The target is a Clostridium protein of the plasmid pRiA4b ORF-3 family, or possibly one domain of it. Its site is a largely helical surface, bordered by loops and strands, that mixes aromatic, aliphatic and charged side chains.

The target sequence: MLNKKRNLELWNIPYRRELGEWKIDFEEEFKIPFIDIFEKGVLSDTLIRNINKFISGIYTFKISLGRNNWAKIKLSSQHSLEDLHNSIQEAFDFDNDHMYAFFMDGKAWSNNKFTCSYDEEGPYVDEVKIGELNIYEKQDFLYIFDYGDDWRFNVKMFKIEEEDKITLLKPQIIEIKGKVDQYPDFDDEW

The starting design, a 64-residue helical minibinder: SPAEREMEETLAELEDAMGERVASKMRELLRGLSPEKRQAALRAIRKFVDDPDFHRFIAALVGV

Predicted structure:
């Protein structure tokens, strides 16, 4: 579980430390109408509580390289982003031989990221569970594999089925469309 | 009423962007607000409904 400060940073909720307490700093224009809607402190407490909330269930992702190349993969809330990575590699028949990262705002190389465990800078994909991510249905985020070849997969949160008792022990690839060669240059094969 | 129609139209836009669960929770939050605060929230939703940073804020606000 990420610590409280790191969670605020990952959610792009600015905060500042005042008088020994952490306070969320509401500087983005879209937050302004909400600052005074609630009693003092209620908005900040609500945001902090909800970003630390674990949502137990089954998460069906749709991962796409293009209109005709996609897969649907089920994970449980107890699986990690590393499990999602491994499932994507399996679904697209890639060699799982390069670094990768997820960008939860869909913006390539943004600070709202989770990186492979051997990257220089985290937070890391094996340290976070799917149920901790506060993902919403229809959310699009980005998976970049191979920083040199720059394979960019769109990941859509297709469906969340909340349940207290998880029955899905392993990720499940439920549908695949199309085929892609990770290494299409046939003259380099020996 | 006109006010209810405007709210439901705004929530339909939110549902298209963030799904039924988010829109339903936002409806409950909006119904608990005064008319003035509700209109301010609706105006923000319409202005920012396609902004991914706004989406993360709304998801955290309603608890999804």
């Amino acid at each position: 579980m990420l610590n409280k400060k790191r969670n605020l940073e990952l959610w792009n909720i600015p905060y500042r430390r005042e008088l020994g307490e952490w306070k969320i700093d509401f500087e983005e224009e879209f937050k302004i109408p909400f600052i005074d809607i609630f009693e003092k402190g209620v908005l900040s407490d609500t945001l902090i509580r909800n970003i630390n909330k674990f949502i137990s269930g089954i998460y069906t992702f749709k991962i796409s390289l293009g209109r005709n190349n996609w897969a649907k993969i089920k994970l449980s809330s107890q699986h990690s982003l590393e499990d999602l990575h491994n499932s994507i590699q399996e679904a697209f028949d890639f060699d799982n031989d390069h670094m990768y990262a997820f960008f939860m705002d869909g913006k390539a190389w943004s600070n709202n990221k989770f990186t492979c465990s051997y990257d220089e800078e985290g937070p890391y994909v094996d340290e976070v569970k799917i149920g901790e991510l506060n993902i919403y249905e229809k959310q699009d985020f980005l998976y970049i594999f191979d920083y040199g070849d720059d394979w960019r997969f769109n990941v859509k949160m297709f469906k969340i089925e909340e349940e207290d008792k998880i029955t899905l022990l392993k990720p499940q690839i439920i549908e695949i469309k199309g085929k892609v060669d990770q290494y299409p240059d046939f003259d380099d094969e020996w | 009423s006109p006010a209810e129609r405007e709210m439901e139209e705004t929530l339909a836009e939110l549902e298209d962007a963030m799904g039924e669960r988010v829109a339903s929770k936002m409806r409950e939050l909006l119904r608990g607000l005064s008319p003035e605060k509700r209109q301010a929230a609706l105006r923000a939703i319409r202005k920012f409904v396609d902004d991914p940073d706004f989406h993360r804020f709304i998801a955290a606000l309603v608890g999804v």

All structures and binding outcomes here come from computation, and none has been measured. Replacements are always in the binder, and the residues they contact are the target's. Each variant is built on the current lead, initially the starting design, and compared with it.

The first variant changes lysine 37 to arginine, aspartate 53 to glutamine and leucine 61 to serine. Binder Lys37 hydrogen-bonds to the Ile37 backbone, Asp53 touches Phe30 and pairs with Lys107, and Leu61 packs against Phe34 and Phe38. Predicted affinity drops sharply, and no reliable pose emerges. Putting a small polar residue against two aromatic rings is a plausible cause, though no replacement is isolated.

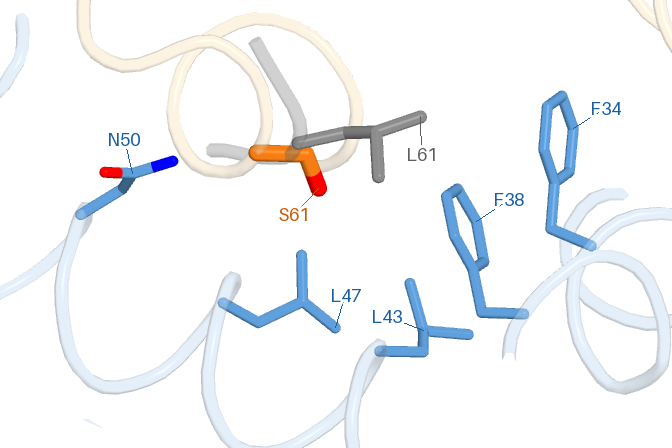
Leucine 61 to serine, overlaid on the lead's pose near target Phe34, Phe38 and Leu47, with the old side chain gray, the new one orange and target residues blue. Dashes in these pictures mark polar contacts in a single prediction; some don't hold up in repeat predictions, and the text doesn't count them.

Next comes alanine 40 to aspartate, at a helix 3 position that only grazes Pro33. With this replacement, the complex is expected to be about as stable as before. Aspartate also just brushes the proline, suggesting a peripheral position with room for a charge.

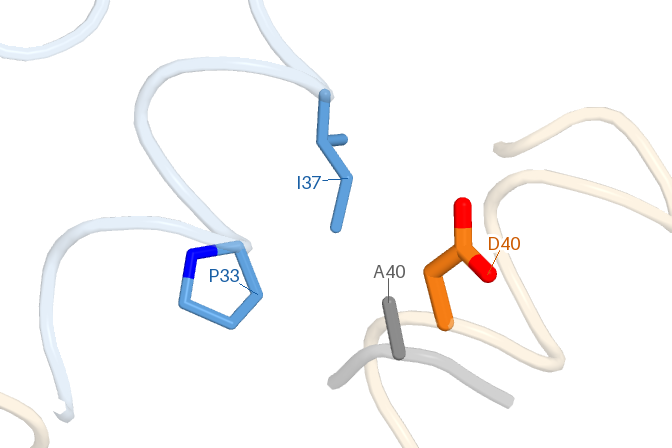
Alanine 40 to aspartate, beside target Pro33 and Ile37.

Another variant combines aspartate 16 to serine, lysine 37 to leucine and alanine 60 to isoleucine. Asp16 and Ala60 make backbone hydrogen bonds with Lys138 and Asn50, respectively, and Lys37 makes its bond to Ile37. In silico, affinity is on par with the current lead. Ile60 adds packing against Leu47, Asn50, Ile51 and Asn134, but the hydrogen bonds at 16 and 37 disappear, so gains and losses may cancel.

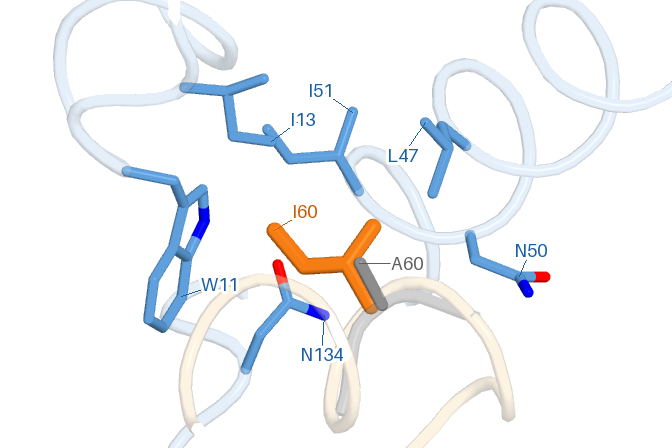
Alanine 60 to isoleucine, among target Leu47, Asn50, Ile51 and Asn134.

Now take phenylalanine 48 to tyrosine, phenylalanine 57 to leucine and alanine 59 to serine. Phe48 rests on Glu29 and Phe30, Phe57 sits among Phe30, Lys31, Phe34 and Leu47, and Ala59 hardly reaches Asn134 and Tyr136. Modelled binding is judged far worse, with no trustworthy placement of the binder. I suspect leucine underfills the space the Phe57 ring occupies, but the other replacements could contribute.

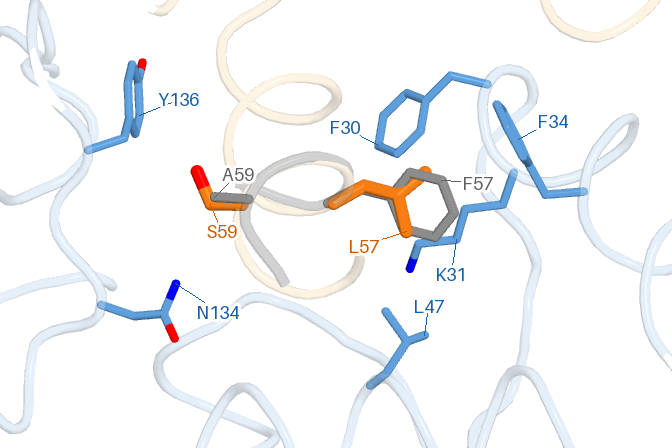
Phenylalanine 57 to leucine and alanine 59 to serine, overlaid on the lead's pose near target Phe30, Phe34, Leu47 and Tyr136.

Glycine 19 to tryptophan alters a binder loop residue that skims Glu137 and Lys138. Predicted affinity is greatly reduced, and the binder finds no dependable pose. The loop may need backbone angles that favor glycine, or there may be no room for an indole.

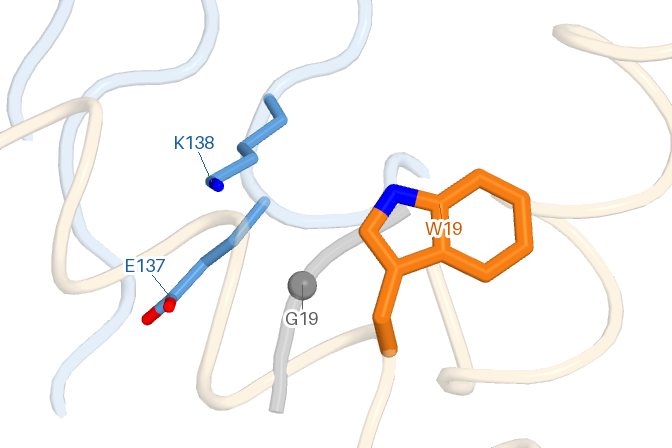
Glycine 19 to tryptophan, overlaid on the lead's pose beside target Glu137 and Lys138.

The next variant carries arginine 56 to lysine, phenylalanine 57 to tyrosine and glycine 63 to proline. Arg56 lies against Trp11 and Asp105, Phe57 occupies its mostly hydrophobic niche, and Gly63 lightly touches Asn50 and Lys53. The complex is expected to be much less stable, and its geometry is uncertain. A buried hydroxyl at 57 could be costly, as could a proline constraining the end of helix 4.

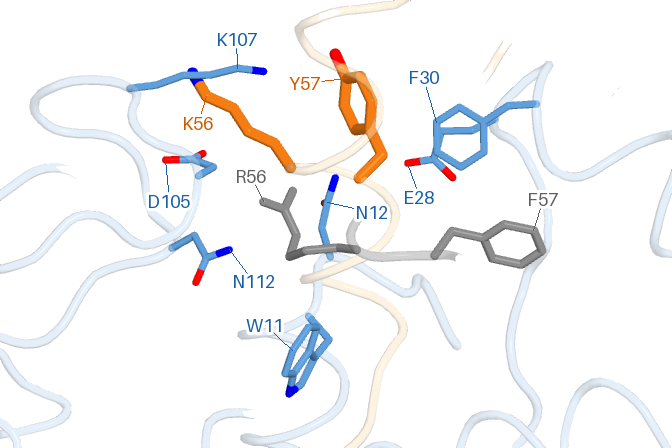
Phenylalanine 57 to tyrosine and arginine 56 to lysine, overlaid on the lead's pose near target Trp11, Phe30 and Asp105.

Then come leucine 33 to lysine, phenylalanine 48 to tryptophan and histidine 55 to arginine. Leu33, in a loop, touches Ile37, Phe48 covers Glu29 and Phe30, and His55 both packs on and hydrogen-bonds to Tyr136. Computed affinity improves, and this becomes the current lead. Each new side chain keeps its packing partners and Leu61 gains Leu47, although the hydrogen bonds from 55 and 37 are lost. The broader ring of Trp48 may cover its patch better, but the credit belongs to the set.

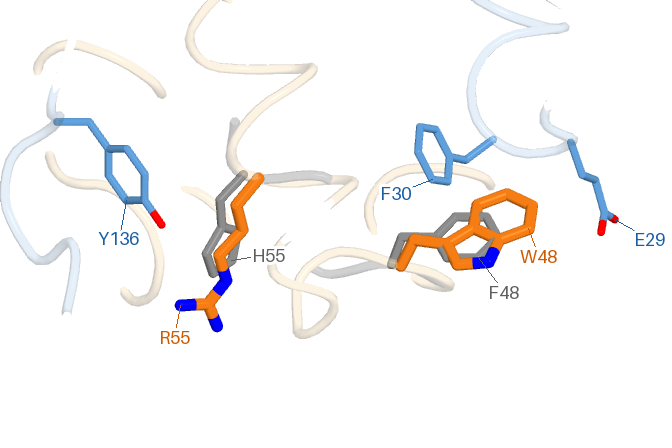
Phenylalanine 48 to tryptophan and histidine 55 to arginine, with target Glu29, Phe30 and Tyr136.

Alanine 40 to glutamate revisits the glancing contact with Pro33. Predicted binding is judged roughly equivalent, so alanine stays. Glutamate reaches far enough to pack on the proline but approaches the like-charged Asp36, and Leu61 loses Leu47. These effects may offset one another.

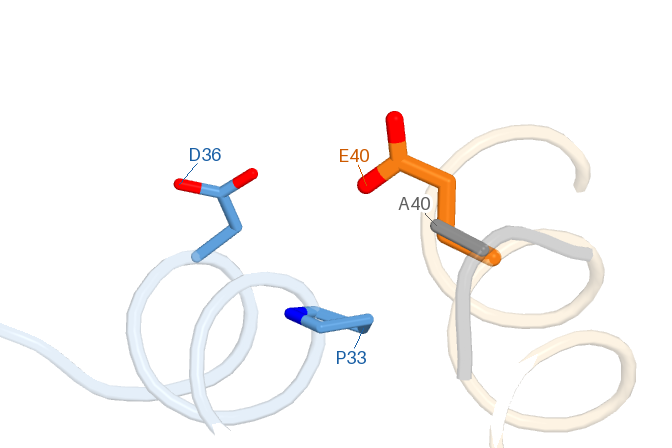
Alanine 40 to glutamate, beside target Pro33 and Asp36.

Consider methionine 26 to tyrosine, lysine 37 to leucine and leucine 61 to phenylalanine. Met26, in helix 2, touches Phe34, while Lys37 now contacts Asp36 and Ile37. Leu61 nestles among Phe34, Phe38 and Leu47, its backbone bonded to Asn50. Affinity is predicted to fall steeply. Tyr26 keeps Phe34, but Phe61 shifts toward Leu43 and Thr46, giving up Phe34 and the Asn50 bond. Since Leu37 appeared earlier without net harm, the added bulk at 61 or 26 seems the likelier problem.

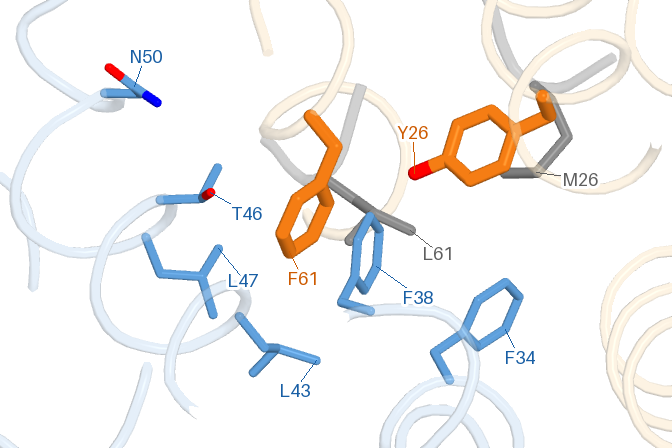
Leucine 61 to phenylalanine and methionine 26 to tyrosine, near target Phe34, Phe38, Leu43, Thr46 and Leu47.

Leucine 29 to serine shortens a helix 2 side chain that packs against Phe38. The modelled complex is more stable, and the variant becomes the current lead. Serine scarcely reaches Ile37 or Phe38, and Lys37 loses its packing on Ile37, so the contacts do not explain the gain.

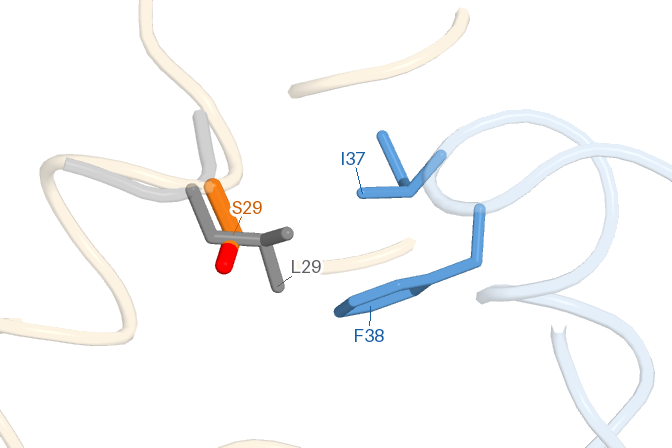
Leucine 29 to serine, beside target Ile37 and Phe38.

The following variant has lysine 33 to glutamate, lysine 37 to tyrosine and leucine 61 to asparagine. The lysines touch Ile37 and Asp36, respectively, and Leu61 holds its hydrophobic site. In silico, affinity declines severely, with no credible pose. As with serine, a polar side chain at 61 probably suits its nonpolar neighbors poorly, though removing positive charge near Asp36 could also matter.

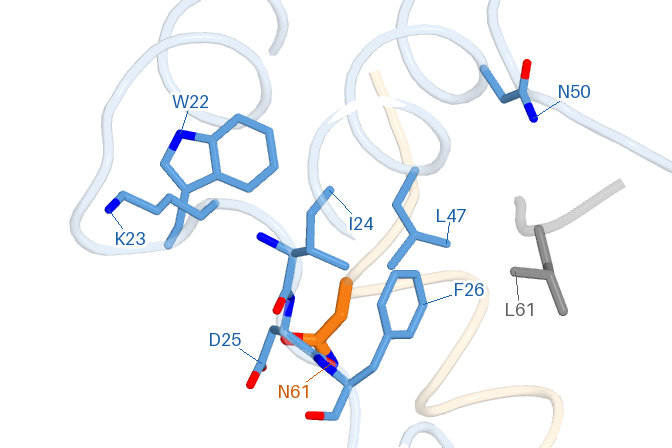
Leucine 61 to asparagine, overlaid on the lead's pose with target Phe26, Leu47 and Asn50.

Next are aspartate 16 to glutamate, serine 29 to leucine and aspartate 53 to phenylalanine. Asp16 is by now only just touching Lys138, and Ser29 makes little contact. Asp53 touches Phe30 and forms a salt bridge with Lys107, but also sits near the acidic Asp105. Computed binding is judged better, making this the current lead. Glu16 makes a backbone hydrogen bond with Lys138, Leu29 packs on Ile37 and Phe38, and Phe53 lies against Asn12 and Phe30. Elsewhere, binder Ala41 gains a backbone bond with Pro33. Exchanging a conflicted charge for a ring may help, although this variant cannot separate the replacements.

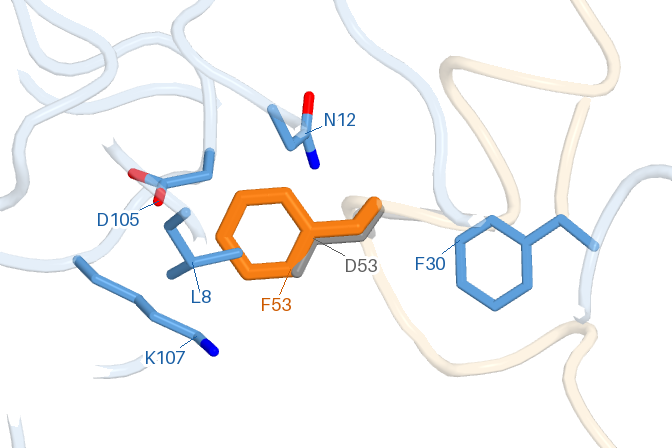
Aspartate 53 to phenylalanine, among target Asn12, Phe30, Asp105 and Lys107.

Another set is alanine 44 to glutamate, alanine 60 to tyrosine and glycine 63 to glutamine. Ala44 fits against Pro33 and Phe34, Ala60 touches Phe26 and bonds through its backbone to Asn50, and Gly63 skirts Asn50 and Lys53. Predicted affinity is far lower, and the binder cannot be placed with confidence. Glutamate may force charge into a tight nonpolar contact, and tyrosine may overfill a space that accepted isoleucine.

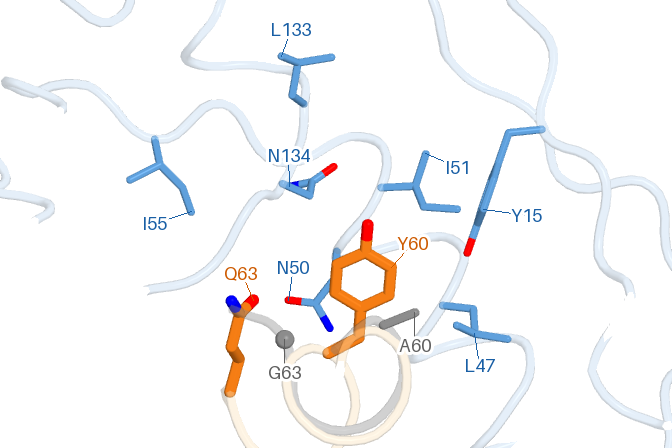
Alanine 60 to tyrosine and glycine 63 to glutamine, overlaid on the lead's pose near target Leu47, Asn50 and Ile51.

Then we have arginine 21 to lysine, alanine 40 to arginine and phenylalanine 53 to glutamate. Arg21 pairs with Glu162, Ala40 now packs on Pro33, and Phe53 rests on Asn12 and Phe30. The complex is expected to be far less stable. Lys21 keeps its salt bridge and Arg40 makes one with Asp36, while Glu53 retains only Phe30. The loss of the ring may outweigh the added charge pairing.

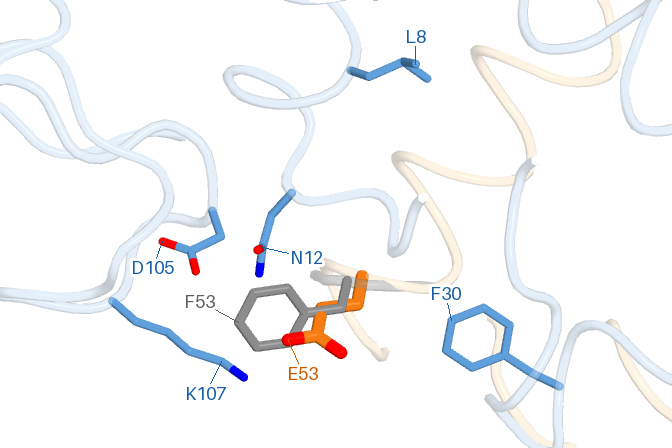
Phenylalanine 53 to glutamate, near target Asn12, Phe30, Asp105 and Lys107.

Phenylalanine 53 to glutamate is also tried alone, replacing the ring that lies on Asn12 and Phe30. Computed affinity declines steeply relative to the current lead. Glu53 hydrogen-bonds to Asn12, touches Phe30 and pairs with Lys107, yet binder Leu29 and Leu30 lose Ile37, and Ala40 loses Pro33. This replacement is enough to cause a large drop, probably because aromatic packing here seats the binder better than polar contacts do.

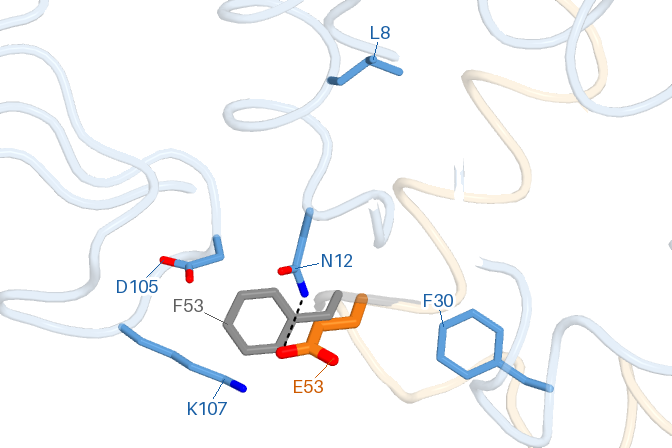
Phenylalanine 53 to glutamate alone, with target Asn12, Phe30, Asp105 and Lys107.

The best design overall carries Glu16, Lys33, Trp48, Phe53 and Arg55, with position 29 back at its original leucine. It is predicted to bind far better than the starting design, and its interface is modelled with confidence.

Its sequence: SPAEREMEETLAELEEAMGERVASKMRELLRGKSPEKRQAALRAIRKWVDDPFFRRFIAALVGV

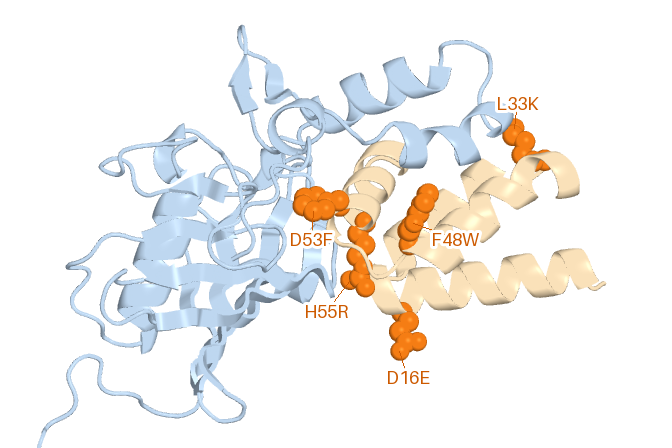
The final complex, with the target pale blue, the binder pale orange and side chains that differ from the start as orange spheres.

The predictions favor a binder that covers the target's Phe30, Phe34, Phe38 and Leu47 with well-fitted nonpolar side chains. On the binder, that means phenylalanine at 57, leucine at 61 and aromatic rings at 48 and 53, with a small alanine at 44 against Pro33. The clearest single-position evidence supports phenylalanine over glutamate at 53 and glycine over tryptophan at 19, while the other preferences are inferred from combined replacements.

Around this core, binder Arg21 pairs with target Glu162, Arg55 rests on Tyr136, and the backbone at 60 and 61 bonds to Asn50. Position 40 tolerates acidic residues, and position 29 does not require leucine. The models argue against polar or bulkier residues at 61, substitutes for Phe57, crowding at 19 or 44, and trading aromatic packing for a salt bridge.